The target is the bacterial CRISPR-associated endoribonuclease Cas2.

Target sequence: MRMLVFFDLPVVSKADRRAYTVFRRFLLNDGYDMIQFSVYGRILNGTDAAQKHMQRLLANLPSEGSVRVLTVTEKQFASMKLLVGLPLFQEKKVNAAQIALF

Starting binder sequence: SRREVQEFFDRLIDALFELLDRIESDPSLTFAEALRRLLDFLASRARAFRRQFGGVSDPEERRFLFDFYSGAGRGLRRMARGVLEAFEAAARQ

Here is the predicted structure of the unmutated complex.
Amino acid sequence: MRMLVFFDLPVVSKADRRAYTVFRRFLLNDGYDMIQFSVYGRILNGTDAAQKHMQRLLANLPSEGSVRVLTVTEKQFASMKLLVGLPLFQEKKVNAAQIALF
Amino acid sequence: SRREVQEFFDRLIDALFELLDRIESDPSLTFAEALRRLLDFLASRARAFRRQFGGVSDPEERRFLFDFYSGAGRGLRRMARGVLEAFEAAARQ
């Protein structure tokens, strides 16, 4: 089992940025890894782990924004595909010179 | 490695927020100066990313790193734009 956390938090004010940082660090300290920007995941070992980590998440929620949670099997997670968009003209012919412009 | 990329973006997010806090707190800073500092910061971080991860030779891994960084870059630019727009609106008052 793997627990995925998706969040969209405000960052305009200093207080917003502090709350963002507190929540992100909670996730990292609670064993989540960044999958992509604003998407974190962790492995769940056994049935009690899902309840335990959900309770910790609920105790550490930010006061604003959205937080979504999805629990998936390891088979479902392993089937996740990394799809890339249509190549930009700058990316169609990636070479040493074009990588340096990145 | 994934851990190295995660640590890079941890430091990047922390540094971006620190920069945004300084910009927001400086009453003498014009919008143009704030925008320049932000663009210089993002360019500097792009160069650092290329320096640290640009030696990866596997084409699939290079593409993953590039796509990951581009996605994170878009998210960070959206955050920064929101702060600068609020800064500009406050300056009009």
């Amino acid at each position: 089992m793997r627990m995925l956390v998706f969040f969209d938090l405000p960052v305009v004010s200093k207080a917003d940025r502090r709350a963002y940082t507190v929540f992100r660090r909670f996730l990292l300290n609670d064993g989540y890894d960044m999958i992509q920007f604003s998407v974190y995941g962790r492995i769940l070992n056994g049935t009690d782990a899902a309840q335990k980590h959900m309770q910790r998440l609920l105790a550490n929620l930010p006061s604003e924004g959205s937080v979504r949670v999805l629990t998936v099997t390891e088979k479902q997670f392993a089937s996740m595909k990394l799809l890339v968009g249509l190549p930009l003209f700058q990316e169609k012919k990636v070479n040493a010179a074009q990588i340096a412009l990145f | 490695s994934r851990r190295e990329v995660q640590e890079f973006f941890d430091r990047l997010i922390d540094a971006l927020f620190e920069l945004l806090d300084r910009i927001e707190s400086d009453p003498s800073l014009t919008f143009a100066e704030a925008l320049r500092r932000l663009l210089d910061f993002l360019a500097s971080r792009a160069r650092a990313f290329r320096r640290q991860f640009g030696g990866v030779s596997d084409p699939e891994e290079r593409r993953f790193l590039f796509d990951f960084y581009s996605g994170a870059g878009r998210g960070l630019r959206r955050m920064a734009r929101g702060v600068l727009e609020a800064f500009e609106a406050a300056a009009r008052q």

All structures and outcomes here are computed predictions, not laboratory measurements.

Step 1. In helix 3 of the starting binder, F66 rests against target E91. What does swapping F to T at position 66 do?

Result: Predicted binding is about unchanged, so the starting design remains the current lead. T66 finds no lasting partner, and the binder shifts, its R78 pairing with target D8 while its D67 leaves target V84. The ring seems dispensable, or the new salt bridge may compensate.

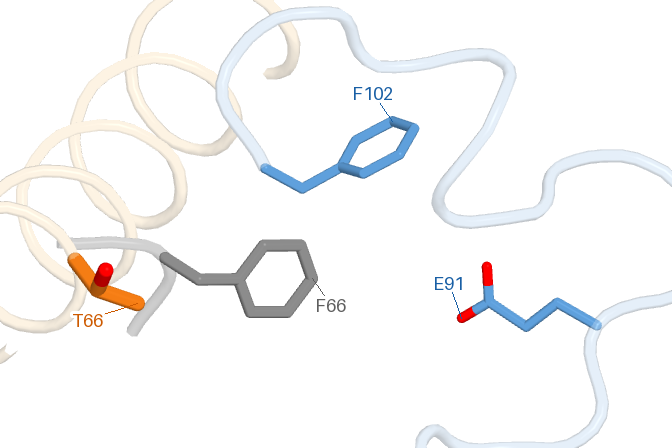
F to T at position 66 near target E91 and F102, with the old side chain gray, the new one orange and target residues blue. Here and below, any dashes link polar atoms that lie close in one sampled model; the description keeps to bonds found in a majority of the models.

Step 2. Binder L42, in helix 2, has no stable contact with the target. How does L to F at position 42 fare?

Result: The modelled interaction gets stronger, and the swap is kept. F42 has no stable target contact either, but the binder repositions and its A72 meets target F37. The effect may be indirect, perhaps through packing between the binder's helices.

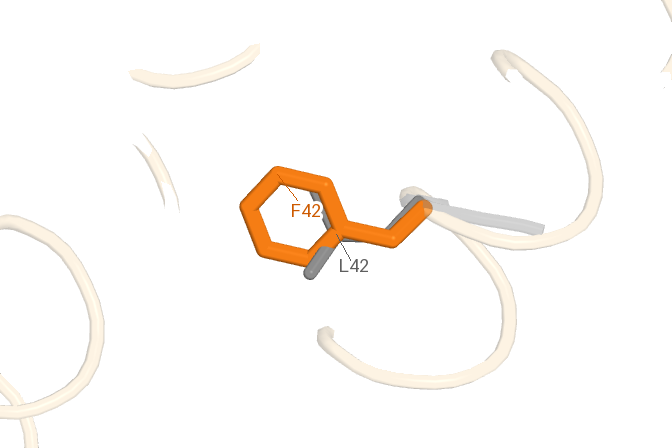
L to F at position 42, with the old binder overlaid on the new pose and no target residue near enough to draw.

Step 3. Binder F17, in helix 1, lies against target V11, R17 and Y20, while A72, in helix 3, touches target F37. What follows from F to L at position 17 together with A to T at position 72?

Result: Predicted binding is reduced, and both swaps are dropped. L17 loses target V11, and T72 only grazes target M34 and F37, although a shift brings binder I13 onto M34. Poorer packing at either site could be responsible.

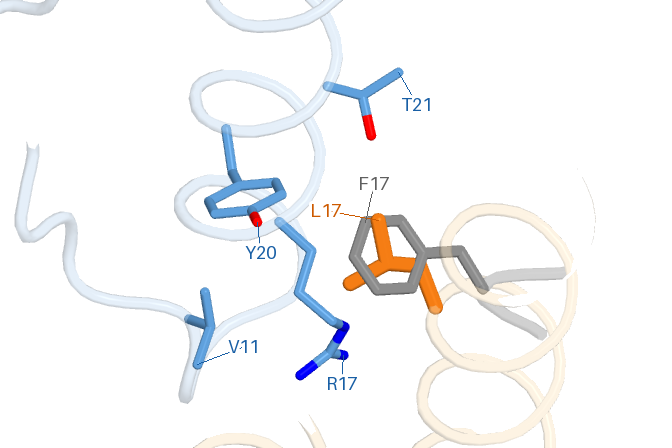
F to L at position 17, with target V11, R17, Y20 and T21.

Step 4. The current lead still has F17 against target V11, R17 and Y20. What about F to Q at position 17 alone?

Result: The predicted loss is large, and F17 stays. The variant cannot be placed reliably on the target, so its contacts are unknown. This patch probably favors a broad nonpolar ring, which leucine would replace only partly and polar glutamine poorly.

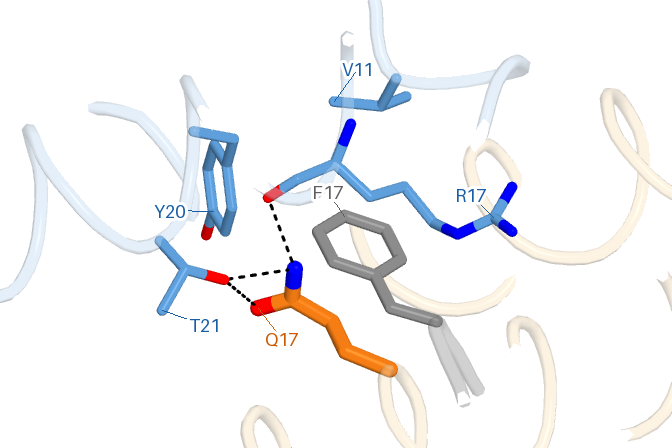
F to Q at position 17, with target V11, R17, Y20 and T21.

Step 5. Binder R77, in helix 3, just brushes target F102. What is the effect of R to F at position 77?

Result: This swap is predicted to boost binding and joins the current lead. F77 settles against target F102, plausibly because two aromatic rings pack well together. As the binder shifts, its A46 reaches target L101, its R74 reaches F102, and its R50 hydrogen-bonds to the backbone of target A100. Binder A72 and M79 give up contacts with target F37 and Y20, respectively.

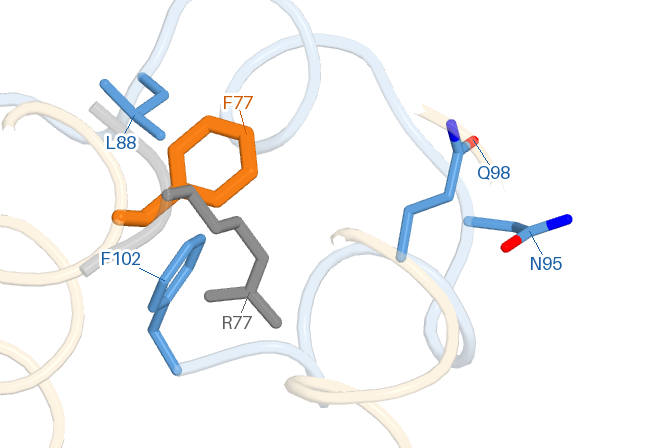
R to F at position 77, with target L88, N95, Q98 and F102.

Step 6. Binder L76, also in helix 3, sits on target F37. Does L to M at position 76 change anything?

Result: Predicted binding stays about level, and L76 is retained. Methionine covers the same target ring, suggesting that either nonpolar chain serves. The pose moves, and binder F42, A46 and R50 lose contacts with target F102, L101 and A100 at no evident net cost.

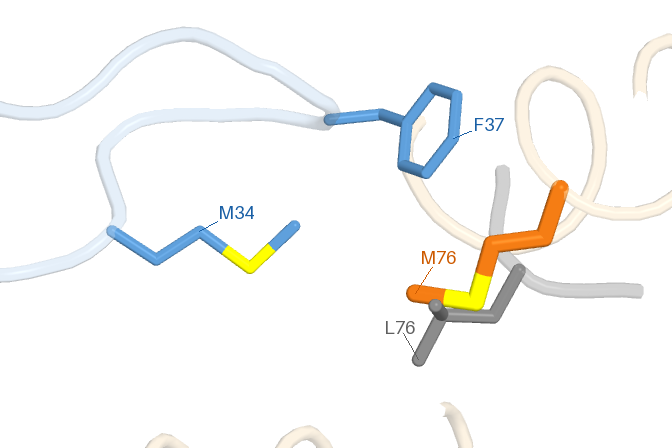
L to M at position 76, with target M34 and F37.

Step 7. Binder S70, in helix 3, touches target F102. What comes of S to R at position 70?

Result: Predicted binding is improved, and R70 is carried forward. It still touches target F102, which binder A46 now reaches too, while binder R50 loses its hydrogen bond to target A100. No salt bridge appears, so arginine's long chain may help by offering more packing surface.

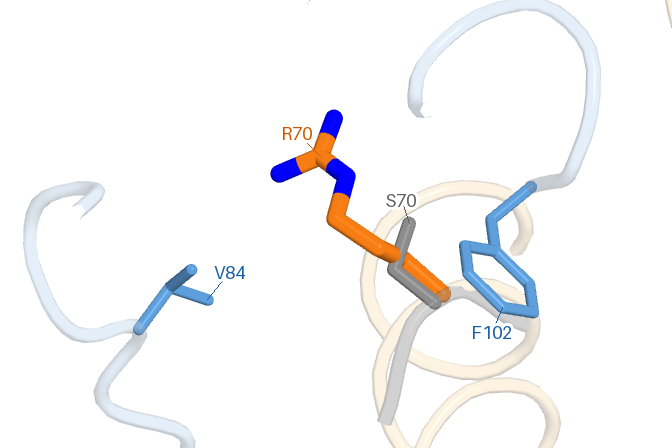
S to R at position 70, with target V84 and F102.

Step 8. In helix 1, binder F9 leans on target M34. How does F to Y at position 9 compare?

Result: There is no clear predicted gain or loss, so the current lead stands. Y9 keeps the contact, while binder F64 parts from target L82. The added hydroxyl appears tolerated without contributing.

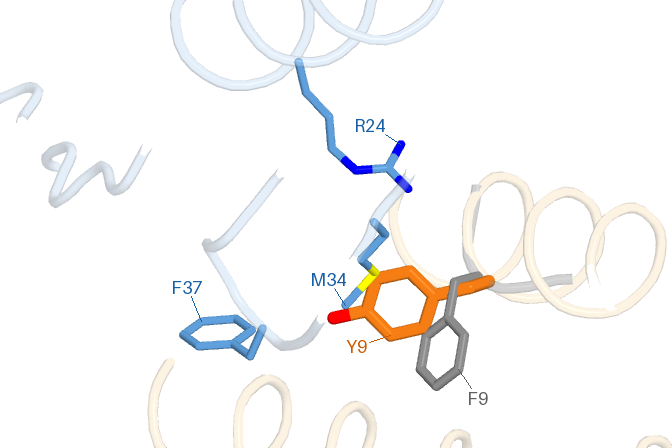
F to Y at position 9, with target R24, M34 and F37.

Step 9. In helix 3, binder Y69 contacts target F102, and binder G75 skims target F37. What happens with Y to F at position 69 plus G to N at position 75?

Result: The modelled interaction gets weaker, and neither swap is kept. F69 has no lasting target contact, N75 presses against target F37, and binder D67 leaves target L82. This step alone cannot assign the loss to either swap.

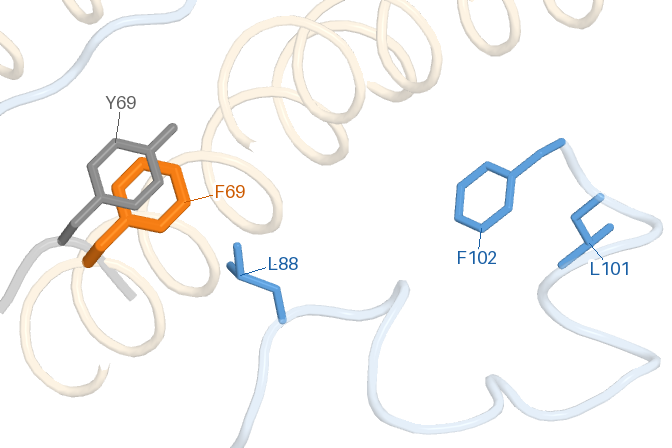
Y to F at position 69, with target L88, L101 and F102.

Step 10. Binder E24, in helix 1, forms a salt bridge with target R17. What does E to W at position 24 do?

Result: Predicted binding is essentially unchanged, and E24 stays. Tryptophan finds no steady partner, while binder L39 picks up target V94. The lost bridge may be expendable because binder D21 also pairs with R17.

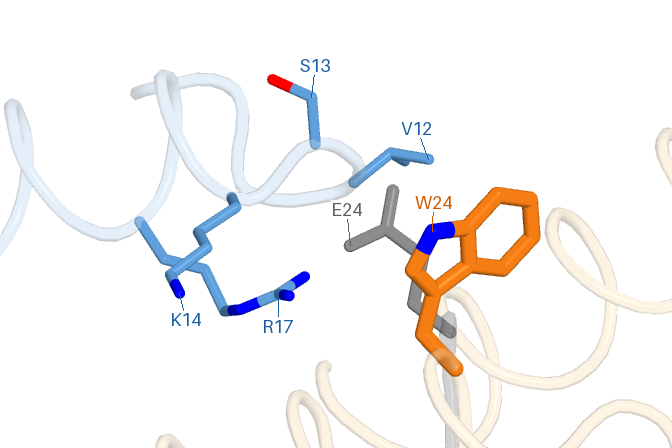
E to W at position 24, with target V12, S13, K14 and R17.

Step 11. Binder D14, in helix 1, makes salt bridges to target R24 and R25. How does D to E at position 14 turn out?

Result: The variant is expected to bind about as well and is not adopted. E14 bridges only to target R25. Keeping a negative charge near these arginines may matter more than the exact pairing.

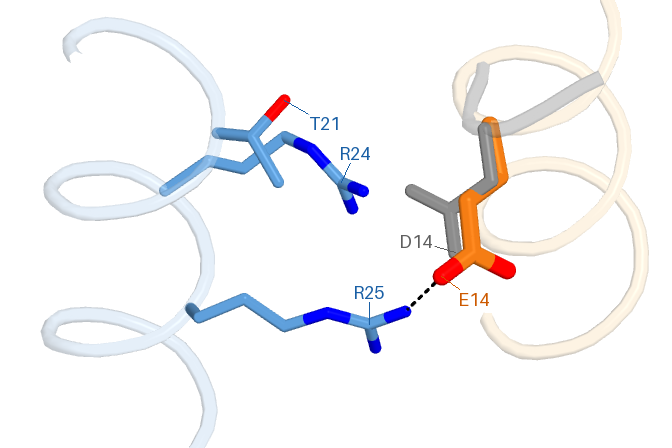
D to E at position 14, with target T21, R24 and R25.

Step 12. In the current lead, F42 of helix 2 lies against target L101 and F102. What follows from F to I at position 42?

Result: The swap is predicted to diminish binding, so F42 remains. I42 keeps target F102 but misses L101, while binder A46 and D67 lose target F102 and L82, respectively. The smaller, branched chain probably fills this space less well than a ring, in keeping with phenylalanine's earlier advantage over leucine.

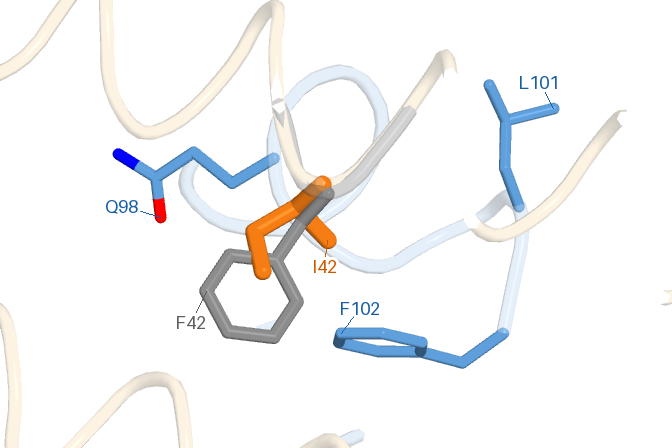
F to I at position 42, with target Q98, L101 and F102.

Step 13. Binder Y69 still contacts target F102. What does Y to F at position 69 do by itself?

Result: Predicted binding holds roughly steady, and the current lead keeps Y69. Binder F69 and A46 both lose touch with target F102, yet the hydroxyl seems unnecessary. The loss in step 9 therefore points to binder N75, alone or in combination, perhaps through crowding near target F37.

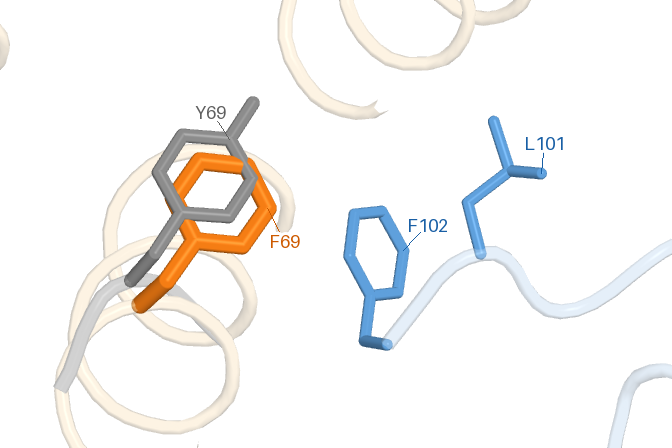
Y to F at position 69, with target L101 and F102.

Step 14. Binder A46, in helix 2, touches target L101 and F102. What is the effect of A to L at position 46?

Result: The modelled interaction is about as strong as before, and A46 stays. Leucine touches the same residues, so alanine apparently supplies enough nonpolar surface.

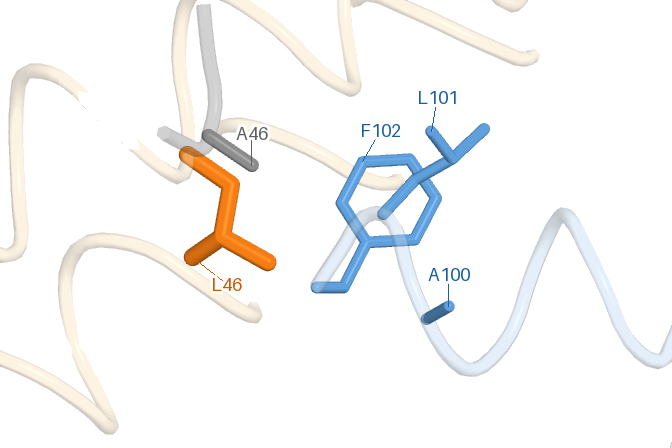
A to L at position 46, with target A100, L101 and F102.

Step 15. In helix 1, binder F9 rests on target M34, and binder S25 has no steady target partner. What comes of F to M at position 9 with S to D at position 25?

Result: This variant is expected to be a stronger binder and becomes the current lead. M9 stays on target M34, D25 forms a salt bridge with target K14, and binder E24 now touches that lysine too. The added charge pair is a plausible cause, but neither swap is tested alone.

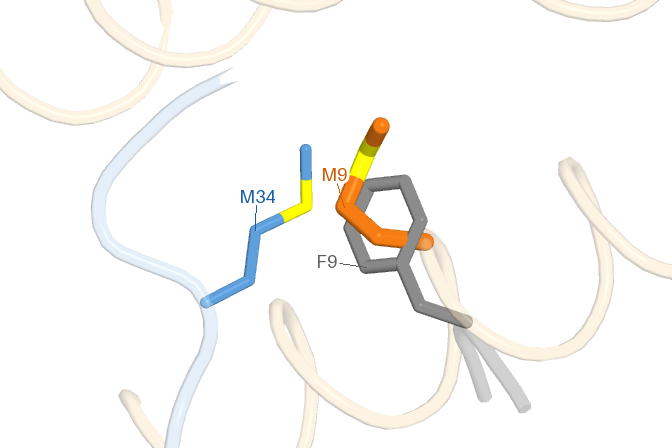
F to M at position 9, with target M34.

Step 16. Binder A43, in helix 2, sits against target Q98. How does A to V at position 43 fare?

Result: Predicted binding hardly moves, so the swap is set aside. V43 contacts target L101 instead, apparently trading one small contact for another of similar worth.

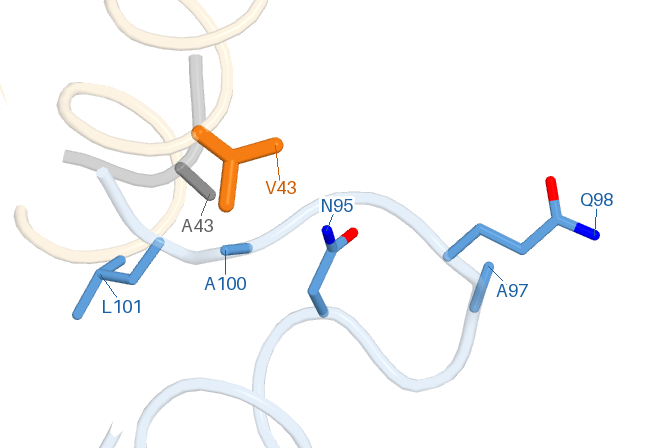
A to V at position 43, with target N95, A97, Q98, A100 and L101.

Step 17. Binder G73, in helix 3, makes only glancing contact with target F102. What about G to A at position 73?

Result: The modelled interaction is much the same, and G73 is retained. The new methyl group meets target F102, while binder R74 loses its salt bridge to target E91. These changes may cancel, or both may be minor.

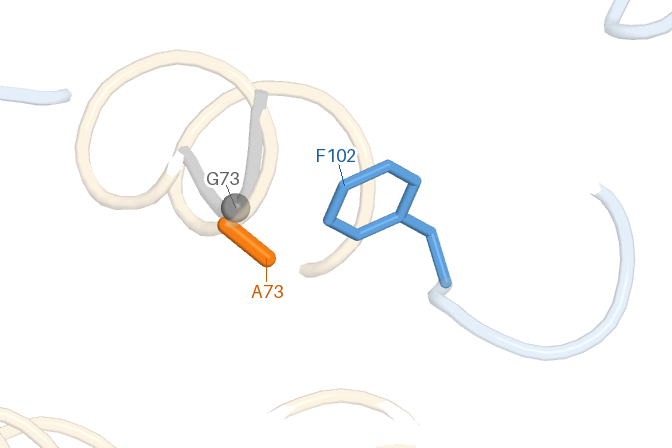
G to A at position 73, with target F102.

Step 18. Binder R74, in helix 3, pairs with target E91 and lies along target F102. What does R to A at position 74 do?

Result: Predicted binding is about unchanged, leaving the current lead in place. A74 lacks the salt bridge and scarcely reaches target F102, while binder F77 gains contact with target F89. The arginine's contacts seem replaceable.

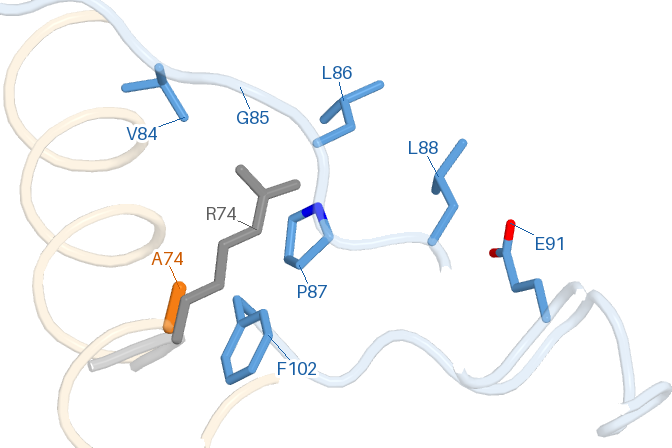
R to A at position 74, with nearby target residues including P87, E91 and F102.

The best design overall comes from step 15 and is expected to be a far stronger binder than the start. It carries F to M at position 9, S to D at position 25, L to F at position 42, S to R at position 70 and R to F at position 77.

Final binder sequence: SRREVQEFMDRLIDALFELLDRIEDDPSLTFAEALRRLLDFFASRARAFRRQFGGVSDPEERRFLFDFYRGAGRGLFRMARGVLEAFEAAARQ

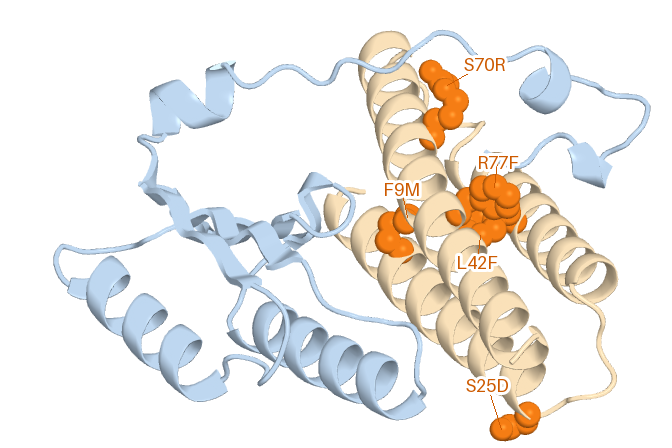
The final complex, with the target pale blue, the binder pale orange and side chains that differ from the start as orange spheres.

Against this target, the predictions favor aromatic rings at two sites: binder F17 against target R17 and Y20, and binder F42 and F77 around the target's L101 and F102 tail. They also prefer arginine to serine at binder position 70, where it finally touches target V84, P87 and F102. Largely nonpolar chains at binder positions 9 and 76 cover target M34 and F37, with some freedom of shape.

Acidic residues at binder positions 10, 14, 21, 24 and 25 complement target K14, R17, R24 and R25, although some individual salt bridges can go without a predicted loss. Extra bulk at binder positions 43, 46 and 73 brings no predicted gain. The predictions argue most strongly against polar glutamine at binder position 17, plainly against isoleucine at 42, and more tentatively against asparagine in place of glycine at 75.